# Single-residue edits to a nanobody against an HPr domain-containing protein

The target was an HPr domain-containing protein from Oscillospiraceae.

Target sequence: MIQKTFTLHSQYGFHLRPAQVMVETMTPFASDIHIQTGNDSEADAKSLLGLMSLGLADRQSVQVEISGSDEAEAMSAMEQLFQTNFGE

Starting nanobody (VHH), numbered sequentially along the chain: QVQLQESGGGLVQAGGSLRLSCAASGFTSGLGLMGWYRQAPGKEREFVAWINSIGIPKYADSVKGRFTISRDNAKNTVYLQMNSLKPEDTAVYYCARETFSLLGSPEYWGQGTQVTVSS

All structures, and whether each edit strengthened or weakened binding, were predicted by computation and were not checked experimentally.

## Step 1: K58→V

K58→V, in the binder's CDR2, decreased predicted affinity. The lysine had rested against target P28 and F29 and formed a salt bridge with target D70. Valine lacks both its reach and its charge, but the variant could not be placed reliably, so its contacts were unknown. The starting sequence remained the working design.

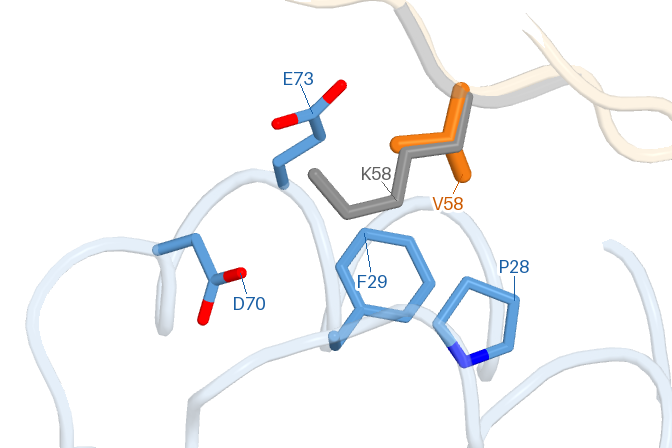
K58→V laid onto the earlier design's pose, with the old side chain in gray, the new one in orange and target P28, F29, D70 and E73 in blue. Throughout, dashed lines are the polar contacts of just the one model drawn; some don't hold up in repeat predictions, and the text doesn't count them.

## Step 2: K58→I

K58→I also gave a poorer predicted binder and was discarded. Isoleucine offers more hydrocarbon than valine for target P28 and F29, yet it cannot pair with target D70 either. The binding geometry was again uncertain, leaving the missing charge as a plausible cause only.

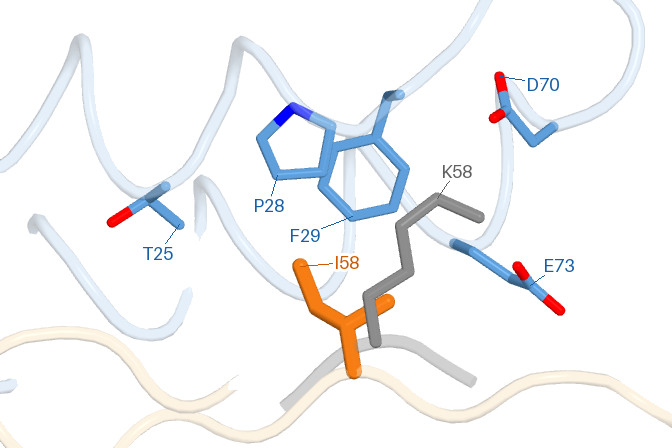
K58→I with target T25, P28, F29, D70 and E73.

## Step 3: I54→N

I54→N, in CDR2, was predicted to be harmful and was not kept. The isoleucine had lain against target V21, F86 and G87. No dependable placement emerged for the variant, although a polar amide would probably be a poor match for this largely nonpolar patch.

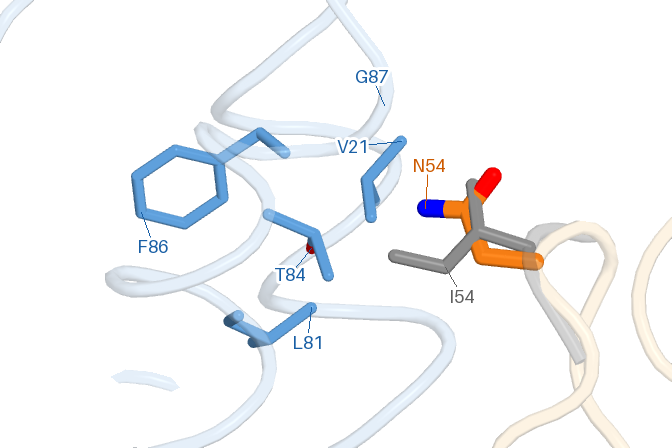
I54→N with target V21, L81, T84, F86 and G87.

## Step 4: L31→F

With L31→F, in CDR1, predicted affinity increased greatly, and the edit entered the working design. The leucine had made no consistent target contact, and the phenylalanine only grazed target E24. The other new contacts arose in CDR3: binder F100 gained a backbone hydrogen bond to target Q20 and contact with T27, while binder L102 met target L48. The benefit may therefore have been indirect, through a change in how the loops sat on the target.

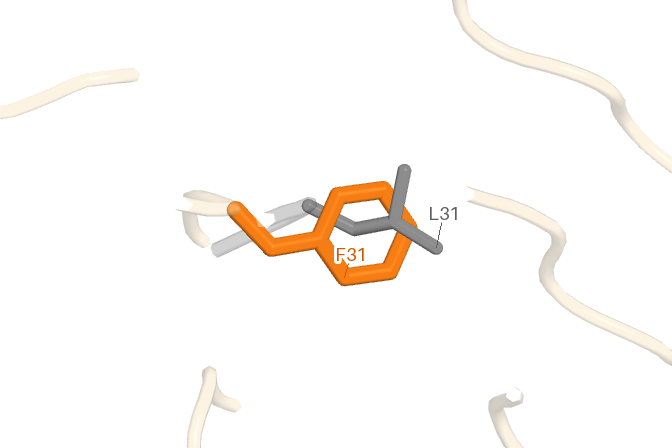
L31→F, with no target residue near enough to be drawn.

## Step 5: S53→N

S53→N, in CDR2, was predicted to be severely damaging, so serine stayed. The serine had hydrogen-bonded to target E24 through both backbone and side chain, whereas asparagine kept only the backbone bond. The short hydroxyl apparently met the carboxylate in a geometry that the longer amide could not reproduce.

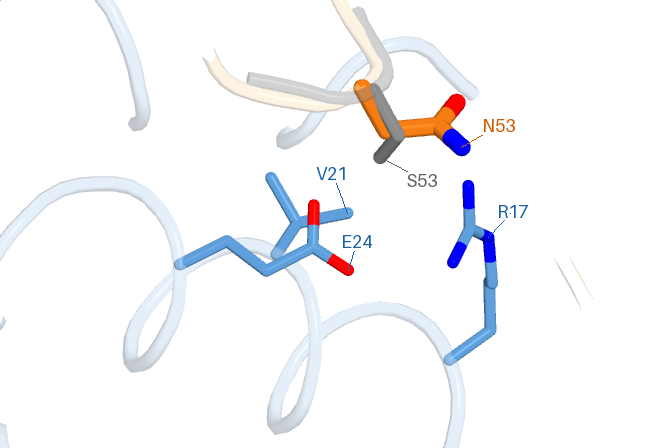
S53→N with target R17, V21 and E24.

## Step 6: W50→I

W50→I, in CDR2, was inferior by the score and was dropped. Both side chains contacted target P28, but the variant lost the backbone hydrogen bond from binder F100 to target Q20 and the contact of binder L102 with target L48. Aromatic faces pack well against proline, and the broad indole may also have helped hold CDR3 against the target.

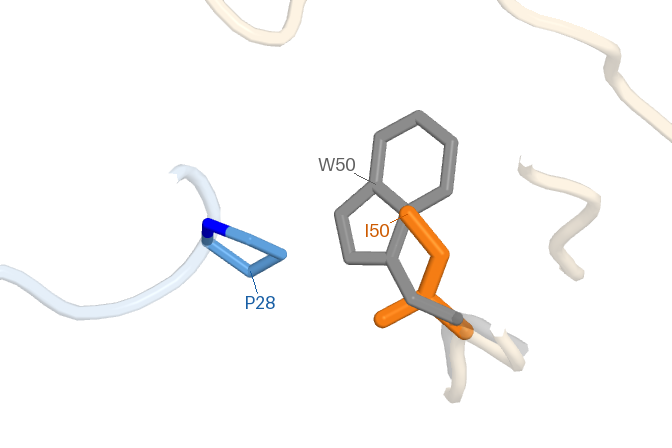
W50→I with target P28.

## Step 7: E98→K

E98→K, in CDR3, yielded a better predicted binder and was carried forward alongside F31. Neither residue touched the target consistently, so direct contacts did not explain the gain. One possibility was that reversing the charge improved longer-range electrostatics with a target site containing the acidic E24, D70 and E73.

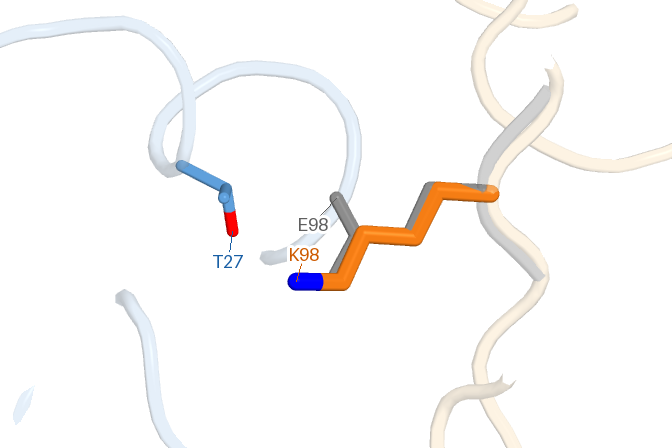
E98→K with target T27.

## Step 8: F31→L

F31→L, which restored the starting residue, left predicted affinity about the same. Either side chain now lay against target R17, although the variant lost the hydrogen bond from binder S53 to that arginine. With K98 present, the ring thus seemed dispensable, and the contacts did not reveal why it had mattered so much earlier. The working design kept F31.

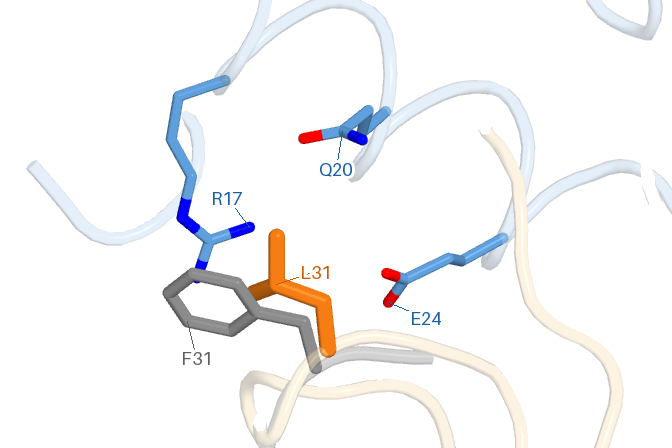
F31→L with target R17, Q20 and E24.

## Step 9: L33→D

L33→D, in CDR1, lowered predicted affinity and was rejected. The leucine had contacted target E24 and P28. Aspartate still touched E24 but lost P28, and it brought a negative charge close to the E24 carboxylate. Repulsion and reduced nonpolar contact probably both contributed.

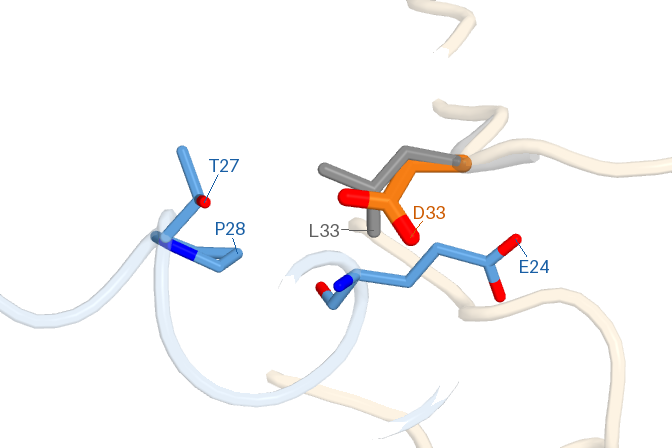
L33→D with target E24, T27 and P28.

## Step 10: F100→E

F100→E, in CDR3, was predicted to be harmful, and phenylalanine was retained. Its ring had covered target V23, E24 and T27 while its backbone bonded to Q20; glutamate merely brushed Q20. Binder S53 also lost its bond to target R17, and binder L102 left target L48. New contacts from binder F31 to target Q20 and binder I56 to target A77 evidently did not make up for a ring lying along the helix.

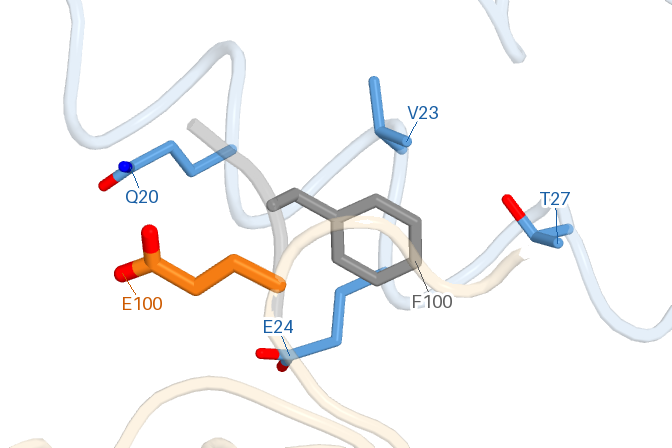
F100→E with target Q20, V23, E24 and T27.

## Step 11: S101→Q

S101→Q, in CDR3, was predicted to be harmless but brought no clear gain and was not adopted. Serine had lightly touched target Q20 and L48, and glutamine only skimmed L48, while binder L102 gained contact with target L16. Such marginal involvement suggested that the side chain at position 101 contributed little.

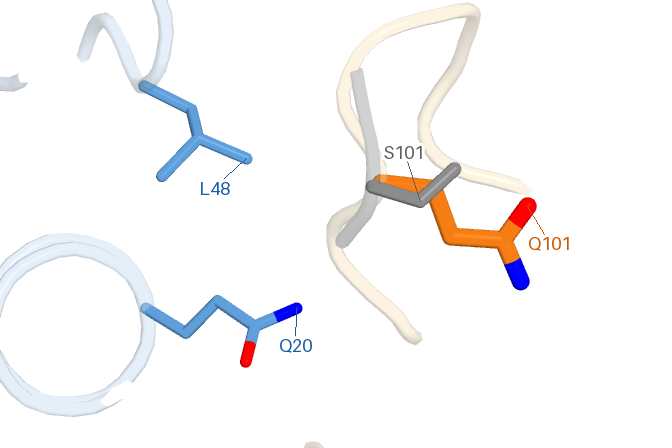
S101→Q with target Q20 and L48.

## Step 12: I56→T

I56→T, in CDR2, produced a poorer predicted binder and was set aside. The isoleucine had nestled against target T25, Q80 and L81, whereas threonine held no lasting contact. Binder I54 also lost target F86, although binder L33 gained target T27. Threonine shares isoleucine's branching but was probably too short and polar to bridge these helical surfaces.

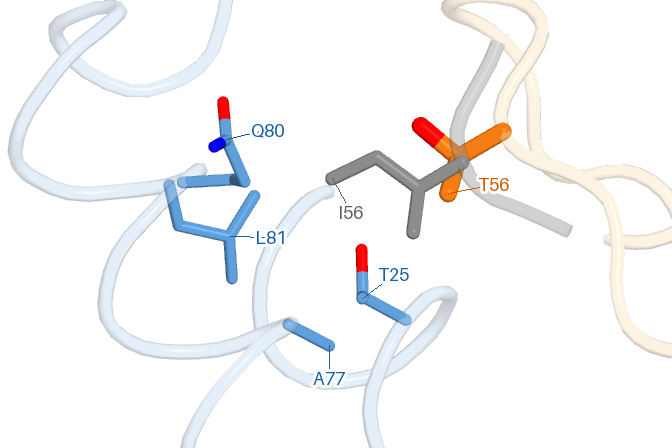
I56→T with target T25, A77, Q80 and L81.

## Step 13: N52→S

N52→S, in CDR2, was predicted to be advantageous and joined F31 and K98 in the working design. The asparagine had contacted target E24 and hydrogen-bonded to T25. Serine preserved both interactions and also packed against T25. Binder I56 gained target A77, while binder I54 lost target G87. The smaller side chain may have let the loop settle more closely on the helix without giving up its hydrogen bond.

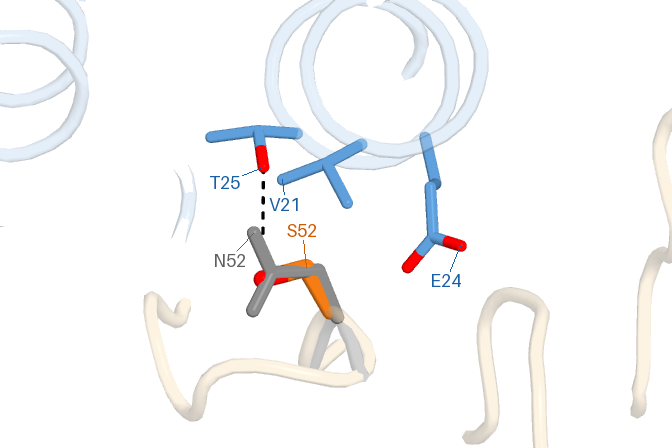
N52→S with target V21, E24 and T25.

## Step 14: S52→T

After S52→T, predicted affinity decreased sharply, so serine remained. Threonine still contacted target E24 and T25 but, despite its hydroxyl, made no hydrogen bond to T25. Binder I56 lost target A77, and binder K58 lost its salt bridges to target D70 and E73. The added methyl group may have turned the hydroxyl away and displaced the neighboring part of CDR2.

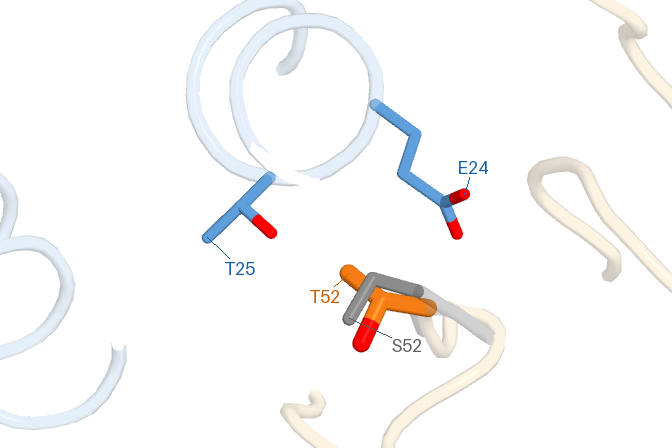
S52→T with target E24 and T25.

## Step 15: F100→N

F100→N was inferior to the working design by the score and was not kept. Asparagine maintained neither the contacts with target V23, E24 and T27 nor the backbone bond to Q20. Binder L102 shifted from target L48 to V23, and binder D61 came near the similarly charged target E73. Because a neutral replacement had now fared poorly as well as an acidic one, loss of the large nonpolar ring was the likelier common cause.

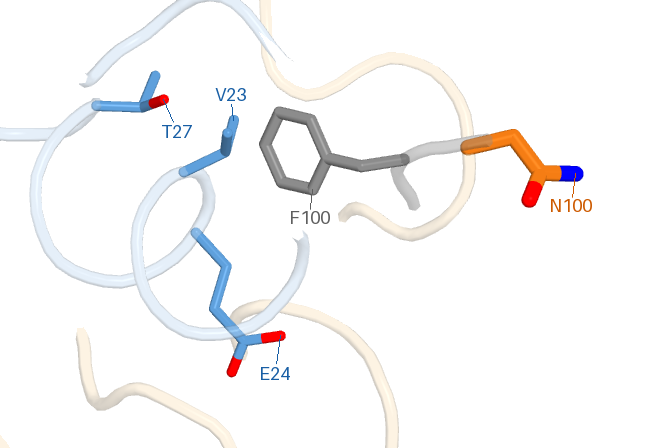
F100→N with target V23, E24 and T27.

## Step 16: L33→F

L33→F made a much poorer predicted binder and was discarded. Both residues contacted target E24, T27 and P28, and the only contact lost was between binder I56 and target Q80. This hardly accounted for so large a decline, though the rigid ring may have been too bulky for a space that leucine fitted.

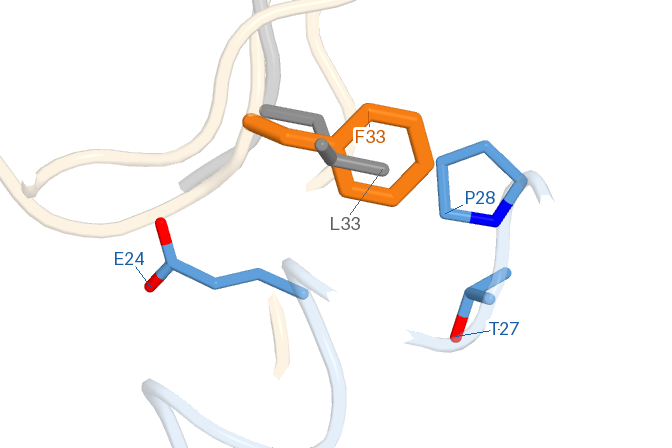
L33→F with target E24, T27 and P28.

## Step 17: K58→W

K58→W was predicted to be highly damaging, and lysine stayed. Tryptophan preserved contact with target P28 and F29 but could not form the salt bridges to D70 and E73. Binder W50 also lost target P28, and binder S52 and S53 lost their hydrogen bonds to target T25 and R17, respectively, suggesting that the indole disturbed much of CDR2. Binder F31 gained target V21 and binder L33 gained a backbone bond to target E24, without offsetting these losses.

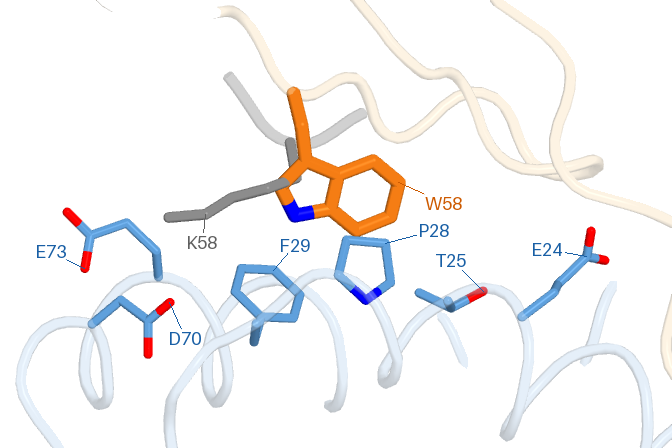
K58→W with target E24, T25, P28, F29, D70 and E73.

## Step 18: I54→M

I54→M was predicted to be tolerated, with little change either way, and the working design kept isoleucine. Methionine retained the contacts with target V21 and F86 and additionally reached L81 and G87. Set beside the asparagine result, this suggested that nonpolar character mattered more here than exact shape or wider contact.

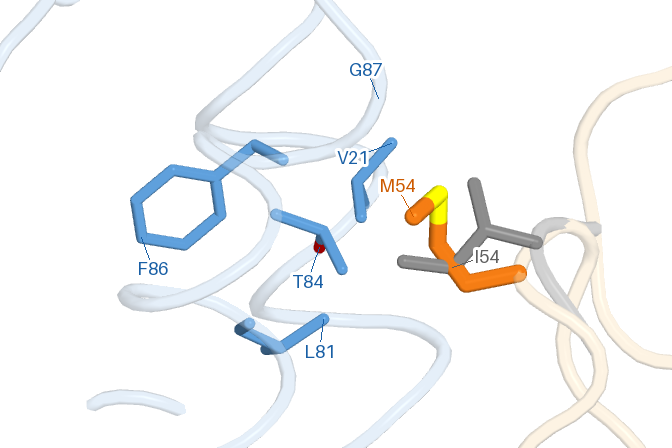
I54→M with target V21, L81, T84, F86 and G87.

## Step 19: K58→S

K58→S caused a large decrease in predicted affinity and was rejected. Serine touched only target F29, giving up P28 and both salt bridges. Binder F100 also lost its backbone bond to target Q20 and its contacts with E24 and T27, while binder F31 gained Q20. Small, branched and aromatic replacements had all fallen short, consistent with a need for lysine's combination of length and positive charge.

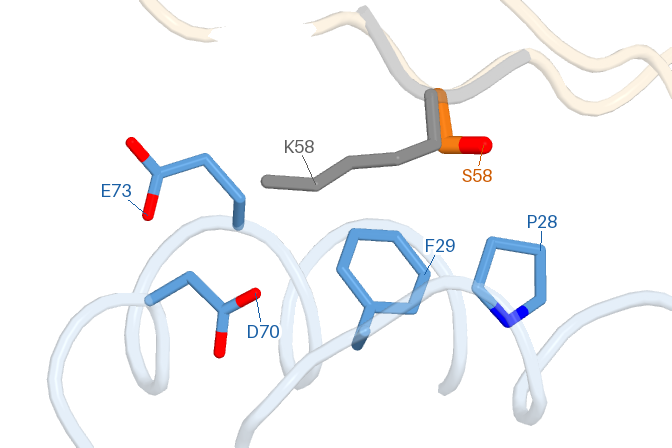
K58→S with target P28, F29, D70 and E73.

## The final design: L31→F, N52→S and E98→K

The best design was the one reached in step 13, carrying L31→F, N52→S and E98→K. It was a far better predicted binder than the starting nanobody, and its interface was modelled with confidence.

Final sequence: QVQLQESGGGLVQAGGSLRLSCAASGFTSGFGLMGWYRQAPGKEREFVAWISSIGIPKYADSVKGRFTISRDNAKNTVYLQMNSLKPEDTAVYYCARKTFSLLGSPEYWGQGTQVTVSS

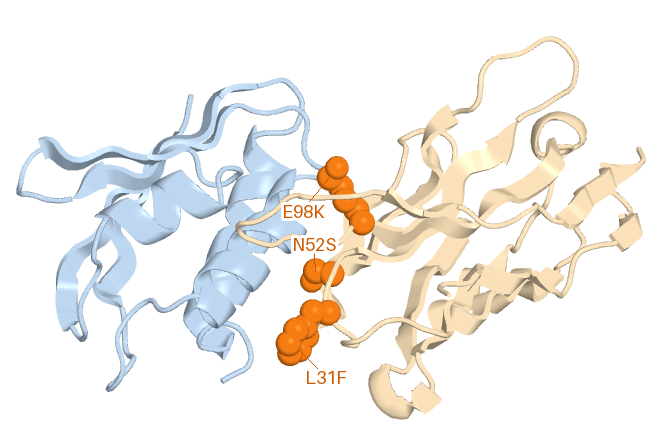
The whole final complex, with the target in pale blue, the binder in pale orange and the side chains changed by L31→F, N52→S and E98→K as orange spheres.

At the center of the site, the predictions favored small hydrogen-bonding side chains. Binder S52 bonded to target T25 and binder S53 to target R17 and E24, supported by a backbone bond from binder G32 to E24. Toward the acidic target residues they favored long, positive side chains: binder K58 lay across target P28 and F29 and paired with D70 and E73, and framework K64, which was never varied, also paired with E73. Lysine was likewise preferred to glutamate at binder position 98, without a consistent contact.

The surrounding positions were predicted to do best with well-fitted nonpolar side chains. These were binder L33 and W50 at target P28, isoleucine or methionine at position 54 against target V21 and F86, binder I56 between target T25 and L81, and binder F100 over target V23, E24 and T27. Binder L102, also never varied, extended the contact to target L48 and L49. Position 101 accepted serine or glutamine, and position 31 accepted leucine or phenylalanine once K98 was present.

The predictions disfavored polar replacements at binder positions 54, 56 and 100, an acidic residue at 33 beside target E24, and isoleucine in place of W50. They weighed most heavily against threonine at 52, asparagine at 53, phenylalanine at 33 and the loss of lysine at 58.